# Antibody Fv substitutions against an Actinomycetota ribonuclease P protein

The starting design was an antibody Fv modeled with VL against two helical stretches of the ribonuclease P protein component from Actinomycetota, and VH against neighboring loops. All structures here were computed, so every effect on binding is a prediction rather than a measurement.

Target: MAGPGEGNPSRPRRKRRRLSRSGEFDKVYREGKSHASRHLVVYSFPRTGDGEEPRLGISVGRKVGGAVDRNRVKRLLREAFWATVGELPTGYDFVIVARPAAGALAAEEGERGIATALAEVLEGAGLAGGAPS

Starting design: VH: DVQLQESGPSLVKPSQTLSLTCSVTGDSITNNYWSWIRKFPGNRLEYMGYVKYWEGFSYNPSLKSRISITRDTSKNQYYLDLNSVTTEDTATYYCANTASSYWGQGTLVTVSA VL: DIVLTQSPATLSVTPGNSVSLSCRASQSIYVYLHWYQQKSHESPRLLIKFIKKRMSGIPSRFSGSGSGTDFTLSINSVETEDFGMYFCQQRFNGSYTFGGGTKLEIK

The two are predicted to dock like this:
């Protein structure tokens, strides 16, 4: 029997929502705003609806490298995005596209390089607290 | 070229409210995030808070009970109100964009009886 | 609340020598560490953002390094115009704080 005033310990809320359907990606690509840097492109699209957490899609093409390299870039981008999601607008869908140069960046600089590239493209897009590009 | 200029009183009595204006030219304040920062006589910088045009504002927790940052997009200005000041609030006050690549000249505010 | 601790508080150097200024964060701030210079009678000036990205117009004798919680600003061959205050700042995930500063002065 649970005690008064408290239910279950709070369940983890769903936090890291992923775009997984091609239609969701296509809508962001077609209707969203984009900003490109040397290593990354960010697409952002405001959803209709209230209070929803950000959702993230990541696209890492074969020109970035082999499967291991692509999975590493994807993992590093996901980690970097969710580490700083608190500064991003709520209720948006985001797609991060890795450009071919991201593979070399990950190999040479690892997590720091990928996280910096993400921070810079988000600032350039006006999505984070930086000067507009 | 973006320019920021602080304006307001240079002397405020203890227990009163310190009110400052930042006037921005060369860009719309809706195109950036805007901050207030102060520098104490001992050269310590303190981030006070910022305003986003679409998400409201965020304040330094140590000031949260006393601070308010507001904006007026039609005048291209944003504002600082700091309530219940003491002599420890004597500082040079700067407005800046949140990335802090553009800064005003700073205005010294002395809190003295 | 993220605390940035800069050391040393004062650093005396003869022009032409090289120096390193330390900034330590109380928790990981990822890549969100920035460096500022403030000379006498001037507003602060952003030197380096995201640990090592030098801003346009900043001389190459300035460089940044570090990761996570430990960061360094290096000035190779200090020039007379470099004397003044240096601050680190973090802007991680909506939390913005400055370090206490290092005064660089002529020896």

Numbering is sequential along each chain, and residues without a VH or VL label belong to the target. CDR-L1 and CDR-L2 covered the helix carrying Arg112, Glu120 and Glu123, while CDR-L3 met Ala83 through Glu87. VH reached Pro89, Ala128 and Gly129.

## Round 1: VL Tyr30Ser+Tyr32Asn+Ile51Phe

VL Tyr30 lay against Ala80, Ala83 and Ala115 and hydrogen-bonded to Glu111. VL Tyr32 touched Thr84 and Ala119, and VL Ile51 touched Arg112. Predicted binding was much weaker, with no reliable pose. Removing both rings may have stripped too much cover from the helices.

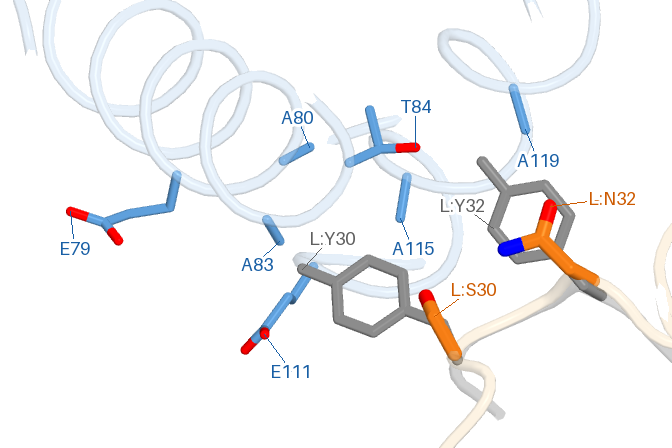
VL Tyr30Ser+Tyr32Asn near Ala83, Thr84 and Glu111, with old side chains gray, new ones orange and target residues blue. Dashes in these pictures mark polar contacts in a single prediction; a bond that most other predictions lack is treated as absent in the text.

## Round 2: VH Asn97Trp + VL Val31Ala+Phe92Tyr

VH Asn97 had no lasting contact, VL Val31 nestled against Arg112, Ala115 and Thr116, and VL Phe92 met Ala83. The variant was predicted to bind far worse, and its placement was uncertain. Alanine may have underfilled the helix contact, or tryptophan crowded CDR-H3.

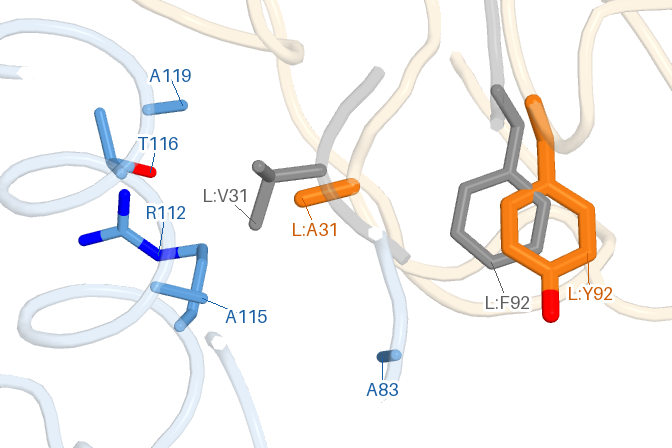
VL Val31Ala+Phe92Tyr overlaid on the earlier pose, near Ala83, Arg112 and Thr116.

## Round 3: VH Glu55Asp + VL Gly94Lys+Tyr96Ile

VH Glu55 grazed Pro89 and Thr90. VL Gly94 brushed Glu87, to which VL Tyr96 hydrogen-bonded. The result was a predicted loss. In a shifted pose, VL Lys94 reached Gly86 and the VL Gly66 backbone bonded to Arg112, but VL Ile96 lost Glu87 and VL Asn93 released Thr84 and Gly86. Those lost polar contacts probably outweighed the additions.

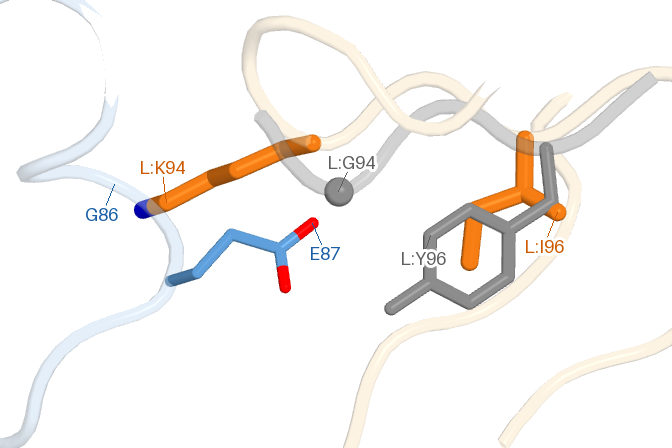
VL Gly94Lys+Tyr96Ile beside Gly86 and Glu87.

## Round 4: VH Ser101Thr + VL Phe50Trp+Ile51Asp

VL Phe50 spanned Thr116, Ala119, Glu120 and Glu123, VL Ile51 touched Arg112, and VH Ser101 had no regular partner. The substitutions were predicted to destabilize the complex greatly, leaving no dependable pose. Tryptophan may have been too bulky for this close fit.

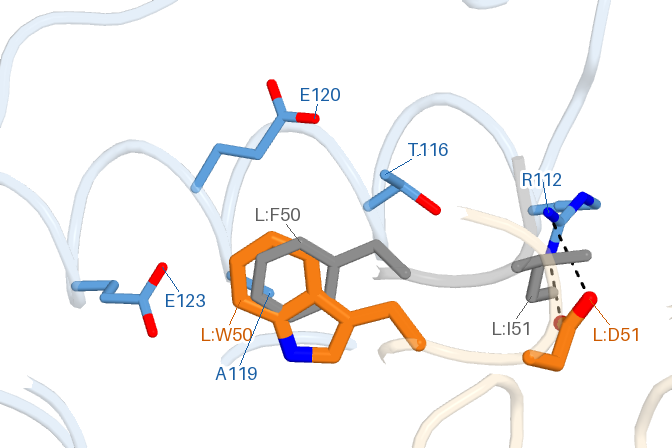
VL Phe50Trp+Ile51Asp near Arg112, Ala119 and Glu123.

## Round 5: VH Gly56Arg+Phe57Tyr + VL Lys53Arg

Neither CDR-H2 residue held the target, while VL Lys53 leaned on Glu120 and formed a salt bridge with it. Predicted binding was stronger, and this became the working design. VL Arg53 kept the bridge, and the new VH residues made no steady contact. Arginine's broad charged group suits a carboxylate, but the contacts did not explain the gain.

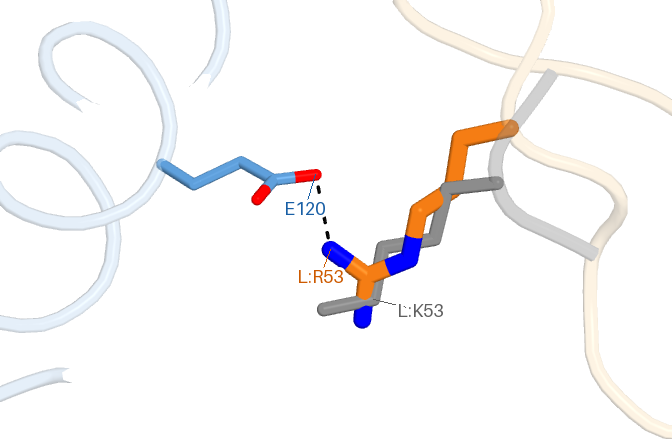
VL Lys53Arg beside Glu120.

## Round 6: VH Asn31His + VL Arg53Lys+Gly94His

VH Asn31 skimmed Ala131, VL Arg53 paired with Glu120, and VL Gly94 brushed Glu87. This was expected to be a much weaker binder. It docked differently, with the VH His31 backbone bonded to Thr90, VL His94 bonded to the Trp82 backbone, and VL Lys53 against Glu123. Lysine had bridged to Glu120 originally, so the histidines may have driven the move.

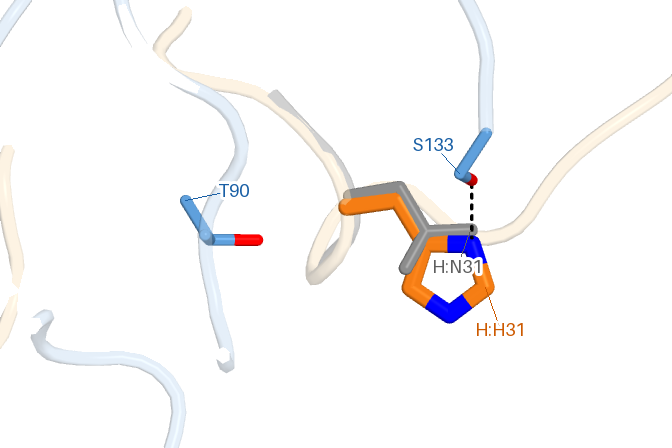
VH Asn31His near Thr90 and Ser133, with the old binder overlaid on the new pose.

## Round 7: VH Asn32Gly + VL Tyr30Ser+Lys52Asp

VH Asn32 grazed Ala131, VL Tyr30 covered Ala80, Ala83, Glu111 and Ala115, and VL Lys52 sat against the similarly charged Arg112. The combination was predicted to stabilize the complex and became the working design.

VL Asp52 formed a salt bridge with Arg112, and turning repulsion into attraction plausibly helped, although VL Arg53 now lay near that arginine. VH Gly32 skimmed Gly130 through Pro132, and VH Tyr33 gained contacts with Leu127 and the Glu87 backbone, which VL Asn93 released. VL Ser30 only grazed Ala115, suggesting that this substitution alone did not explain round 1.

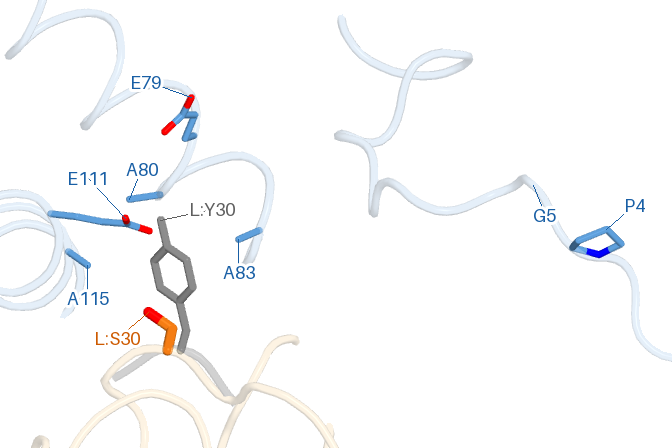
VL Tyr30Ser near Ala80, Ala83, Glu111 and Ala115.

## Round 8: VH Trp54Asp+Ala99Gln + VL Gly94Ser

VH Trp54 rested on Pro89, VH Ala99 on Gly130, and VL Gly94 lightly on Glu87. The variant was predicted to bind worse. VH Gln99 reached Gly129 and Gly130, but VH Asp54 and VL Ser94 held nothing, and a shift separated VH Tyr33 from Leu127. Aspartate probably could not replace an aromatic face against proline.

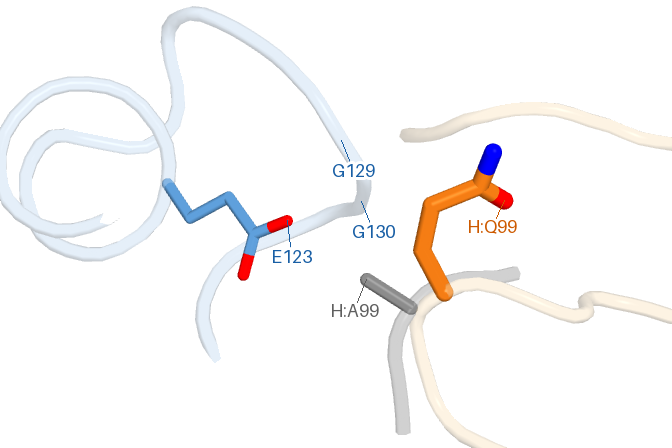
VH Ala99Gln near Glu123, Gly129 and Gly130.

## Round 9: VH Tyr33Thr+Arg56Ser + VL Val31Tyr

VH Tyr33 lay along Leu127 through Gly129, hydrogen-bonding to the Glu87 and Leu127 backbones. VH Arg56 by now bonded to Thr90, and VL Val31 fitted against Arg112, Ala115 and Thr116. A large predicted loss followed, without a trustworthy pose. The shorter VH residues likely could not reach their partners, and tyrosine may have crowded the helix.

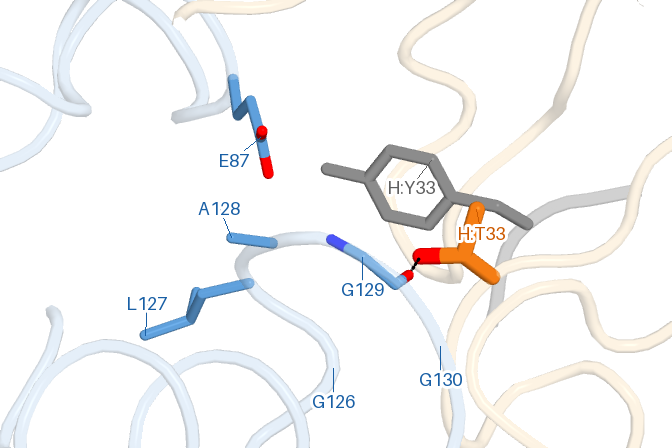
VH Tyr33Thr near Glu87, Leu127 and Gly129.

## Round 10: VH Ala99Gln + VL Tyr32Leu+Gly94Ser

VH Ala99 touched Gly130, VL Tyr32 spanned Thr84 and Ala119, and VL Gly94 skimmed Glu87. Predicted binding fell sharply. VL Leu32 kept only Thr84, VH Gln99 merely grazed Glu123, and the shifted pose cost VH Tyr33 its backbone bonds. Leucine was perhaps too short to join the helices.

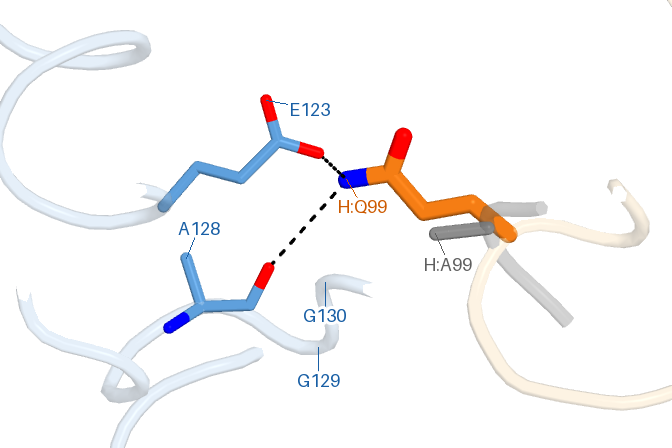
VH Ala99Gln near Glu123 and Gly130, with the old binder overlaid on the new pose.

## Round 11: VH Tyr33Ile + VL Arg53Glu+Gly94Asn

VH Tyr33 held Glu87 and Leu127, VL Arg53 bridged to Glu109 and Glu120, and VL Gly94 brushed Glu87. The complex was predicted to be far less stable, and no pose was convincing. A glutamate facing these acidic residues would likely be repelled.

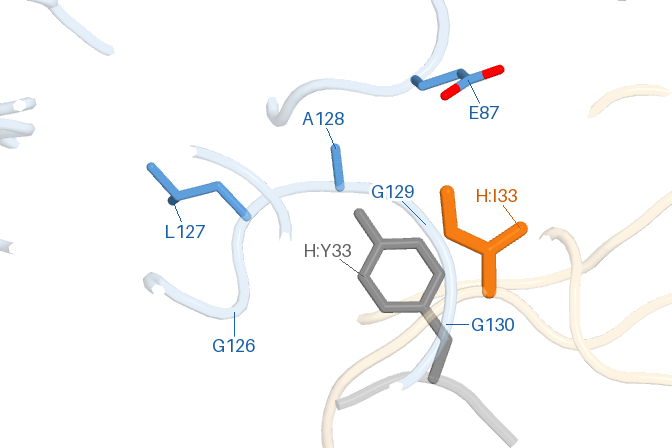
VH Tyr33Ile near Glu87, Leu127 and Ala128.

## Round 12: VH Tyr33Ile+Trp54Asp + VL Asn93Arg

VH Tyr33 lined Leu127 through Gly129, and VH Trp54 covered Pro89. VL Asn93 hydrogen-bonded to Thr84 and the Val85 and Gly86 backbones. A far weaker binder was expected. VH Ile33 only grazed Ala128, while VH Asp54 and VL Arg93 lost contact. As the pose moved, VH Tyr53 took over Pro89 but VL Arg53 left Glu120. Arginine was probably too long to mimic asparagine's bonds.

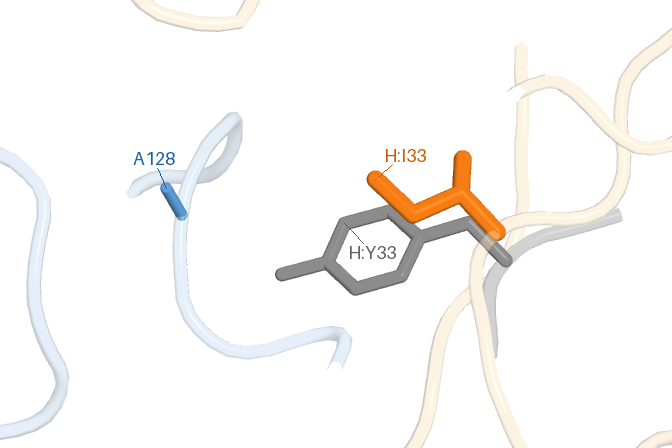
VH Tyr33Ile near Ala128, with the old binder overlaid on the new pose.

## Round 13: VH Tyr33Ile+Lys52Ser + VL Gly94Ser

VH Tyr33 bonded to Glu87 and Leu127, VH Lys52 had no steady partner, and VL Gly94 skimmed Glu87. Predicted binding was weaker. VH Ile33, lacking a hydroxyl, just brushed Leu127. The VL Ser94 backbone bonded to Glu87, but the pose slid and VL Asn93 lost its Val85 and Gly86 bonds, apparently a poor trade.

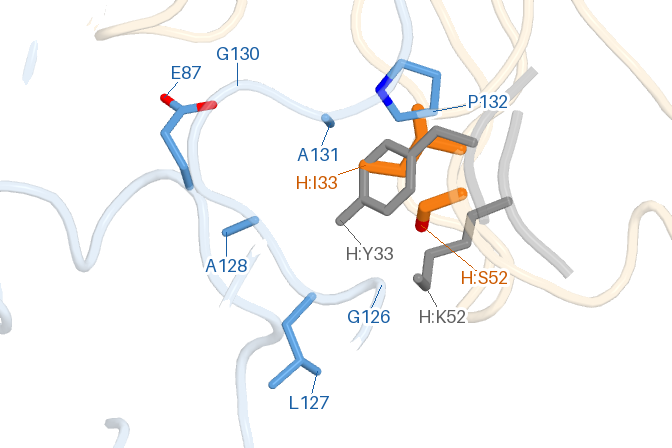
VH Tyr33Ile+Lys52Ser near Glu87, Leu127 and Ala128.

## Round 14: VH Tyr33His + VL Phe92Asp+Tyr96Leu

Both tyrosines hydrogen-bonded to Glu87, VH Tyr33 to its backbone, and VL Phe92 rested on Ala83. The variant was predicted to bind much worse and could not be placed reliably. Histidine probably lacked tyrosine's reach, leucine its hydrogen bonding, and aspartate the nonpolar surface that suits alanine.

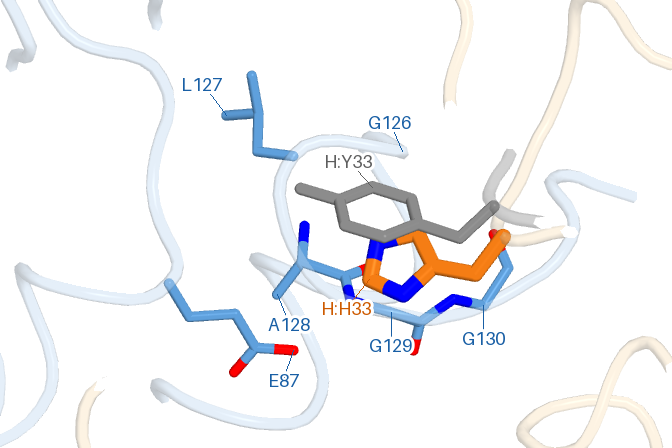
VH Tyr33His overlaid on the earlier pose, near Glu87, Leu127 and Gly129.

## Round 15: VL Arg53Val+Asn93Gln+Gly94Asn

VL Arg53 paired with Glu109 and Glu120, VL Asn93 gripped Thr84 through Gly86, and VL Gly94 bordered Glu87. The predicted loss was large and the pose unresolved. Valine cannot form salt bridges, and glutamine's extra length may have misplaced the amide.

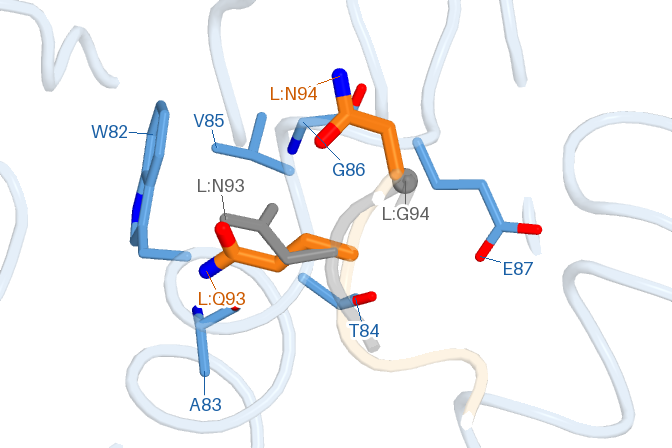
VL Asn93Gln+Gly94Asn overlaid on the earlier pose, near Thr84 through Glu87.

## Round 16: VL Tyr32Asn+Phe50Tyr+Arg91Ser

VL Tyr32 touched Thr84 and Ala119, VL Phe50 lay along Thr116 through Glu123, and VL Arg91 grazed Glu87, Glu123 and Gly129. Predicted binding was far weaker. In a shifted pose, VL Tyr50 hydrogen-bonded to Glu123 and VL Ser91 met Gly130, but VL Asn32 held nothing and VL Phe92 left Ala83. New hydrogen bonds, including some from VH, seemingly could not offset the lost packing.

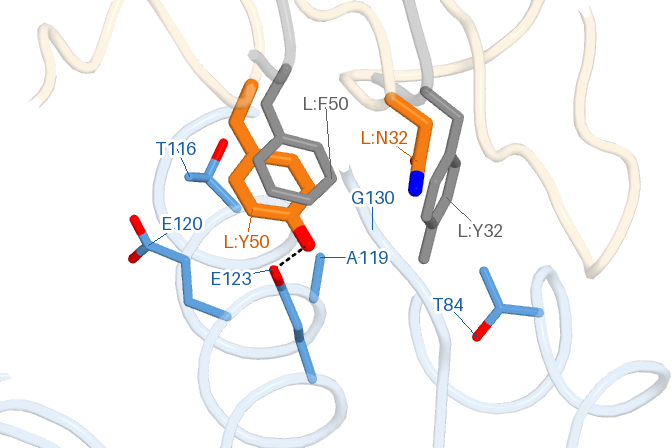
VL Phe50Tyr+Tyr32Asn near Thr84, Ala119 and Glu123.

## Round 17: VH Tyr33Ile+Ala99Gln + VL Tyr32Lys

VH Tyr33 and VH Ala99 lined Leu127 through Gly130, while VL Tyr32 spanned Thr84 and Ala119. The substitutions were predicted to destabilize the complex severely, and no credible pose emerged. Losing a tyrosine from each chain probably loosened both sides of the interface.

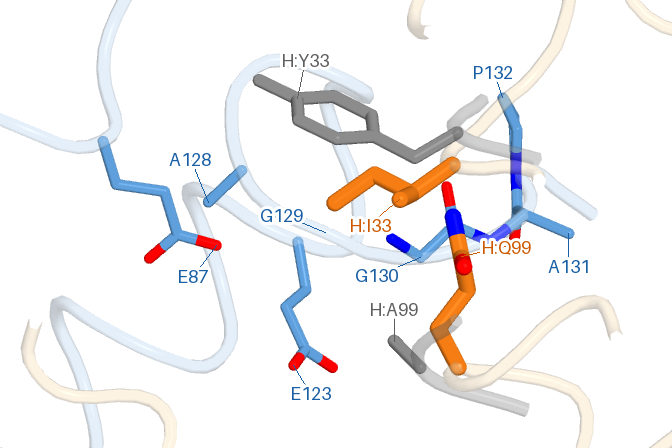
VH Tyr33Ile+Ala99Gln overlaid on the earlier pose, near Glu87, Ala128 and Gly130.

## The final design and what the predictions favor

The best design came from round 7 and carried VH Asn32Gly+Gly56Arg+Phe57Tyr and VL Tyr30Ser+Lys52Asp+Lys53Arg. It was predicted to bind far better than the starting design, with a confidently modeled interface.

Final design: VH: DVQLQESGPSLVKPSQTLSLTCSVTGDSITNGYWSWIRKFPGNRLEYMGYVKYWERYSYNPSLKSRISITRDTSKNQYYLDLNSVTTEDTATYYCANTASSYWGQGTLVTVSA VL: DIVLTQSPATLSVTPGNSVSLSCRASQSISVYLHWYQQKSHESPRLLIKFIDRRMSGIPSRFSGSGSGTDFTLSINSVETEDFGMYFCQQRFNGSYTFGGGTKLEIK

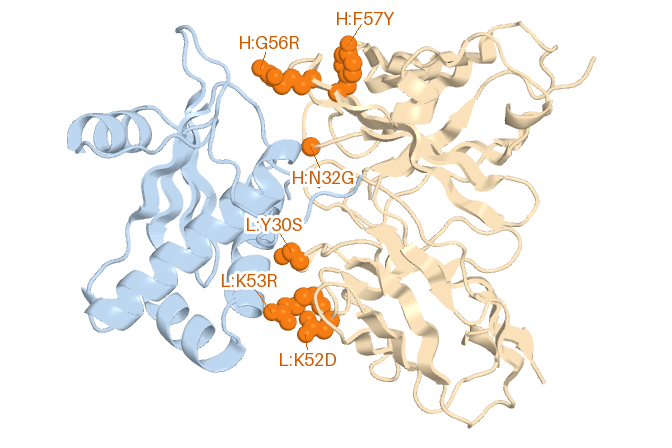
The final complex, with the target pale blue, the binder pale orange and side chains that differ from the start as orange spheres.

Substitutions always came in groups, so preferences at single positions remain inferences. The predictions favored complementary charges along the target helix: VL Asp52 opposite Arg112, VL Arg53 opposite Glu109 and Glu120, and VL Lys49 opposite Glu123. Its uncharged face suited compact VL Val31 and aromatic VL Tyr32 and VL Phe50, while VL Tyr30 could give way to serine.

Elsewhere they favored side chains of the right length to bond with exposed backbone: VH Tyr33 at Glu87 and Leu127, and VL Asn93 at Val85 and Gly86. VL Tyr96 at Glu87, VH Arg56 at Thr90, VL Phe92 on Ala83 and VH Trp54 on Pro89 rounded out the interface.

The predictions argued against like charges facing each other, and against trading this arrangement for scattered new contacts. Every variant replacing VH Tyr33, VH Ala99, VL Tyr32 or VL Gly94 was predicted to bind worse.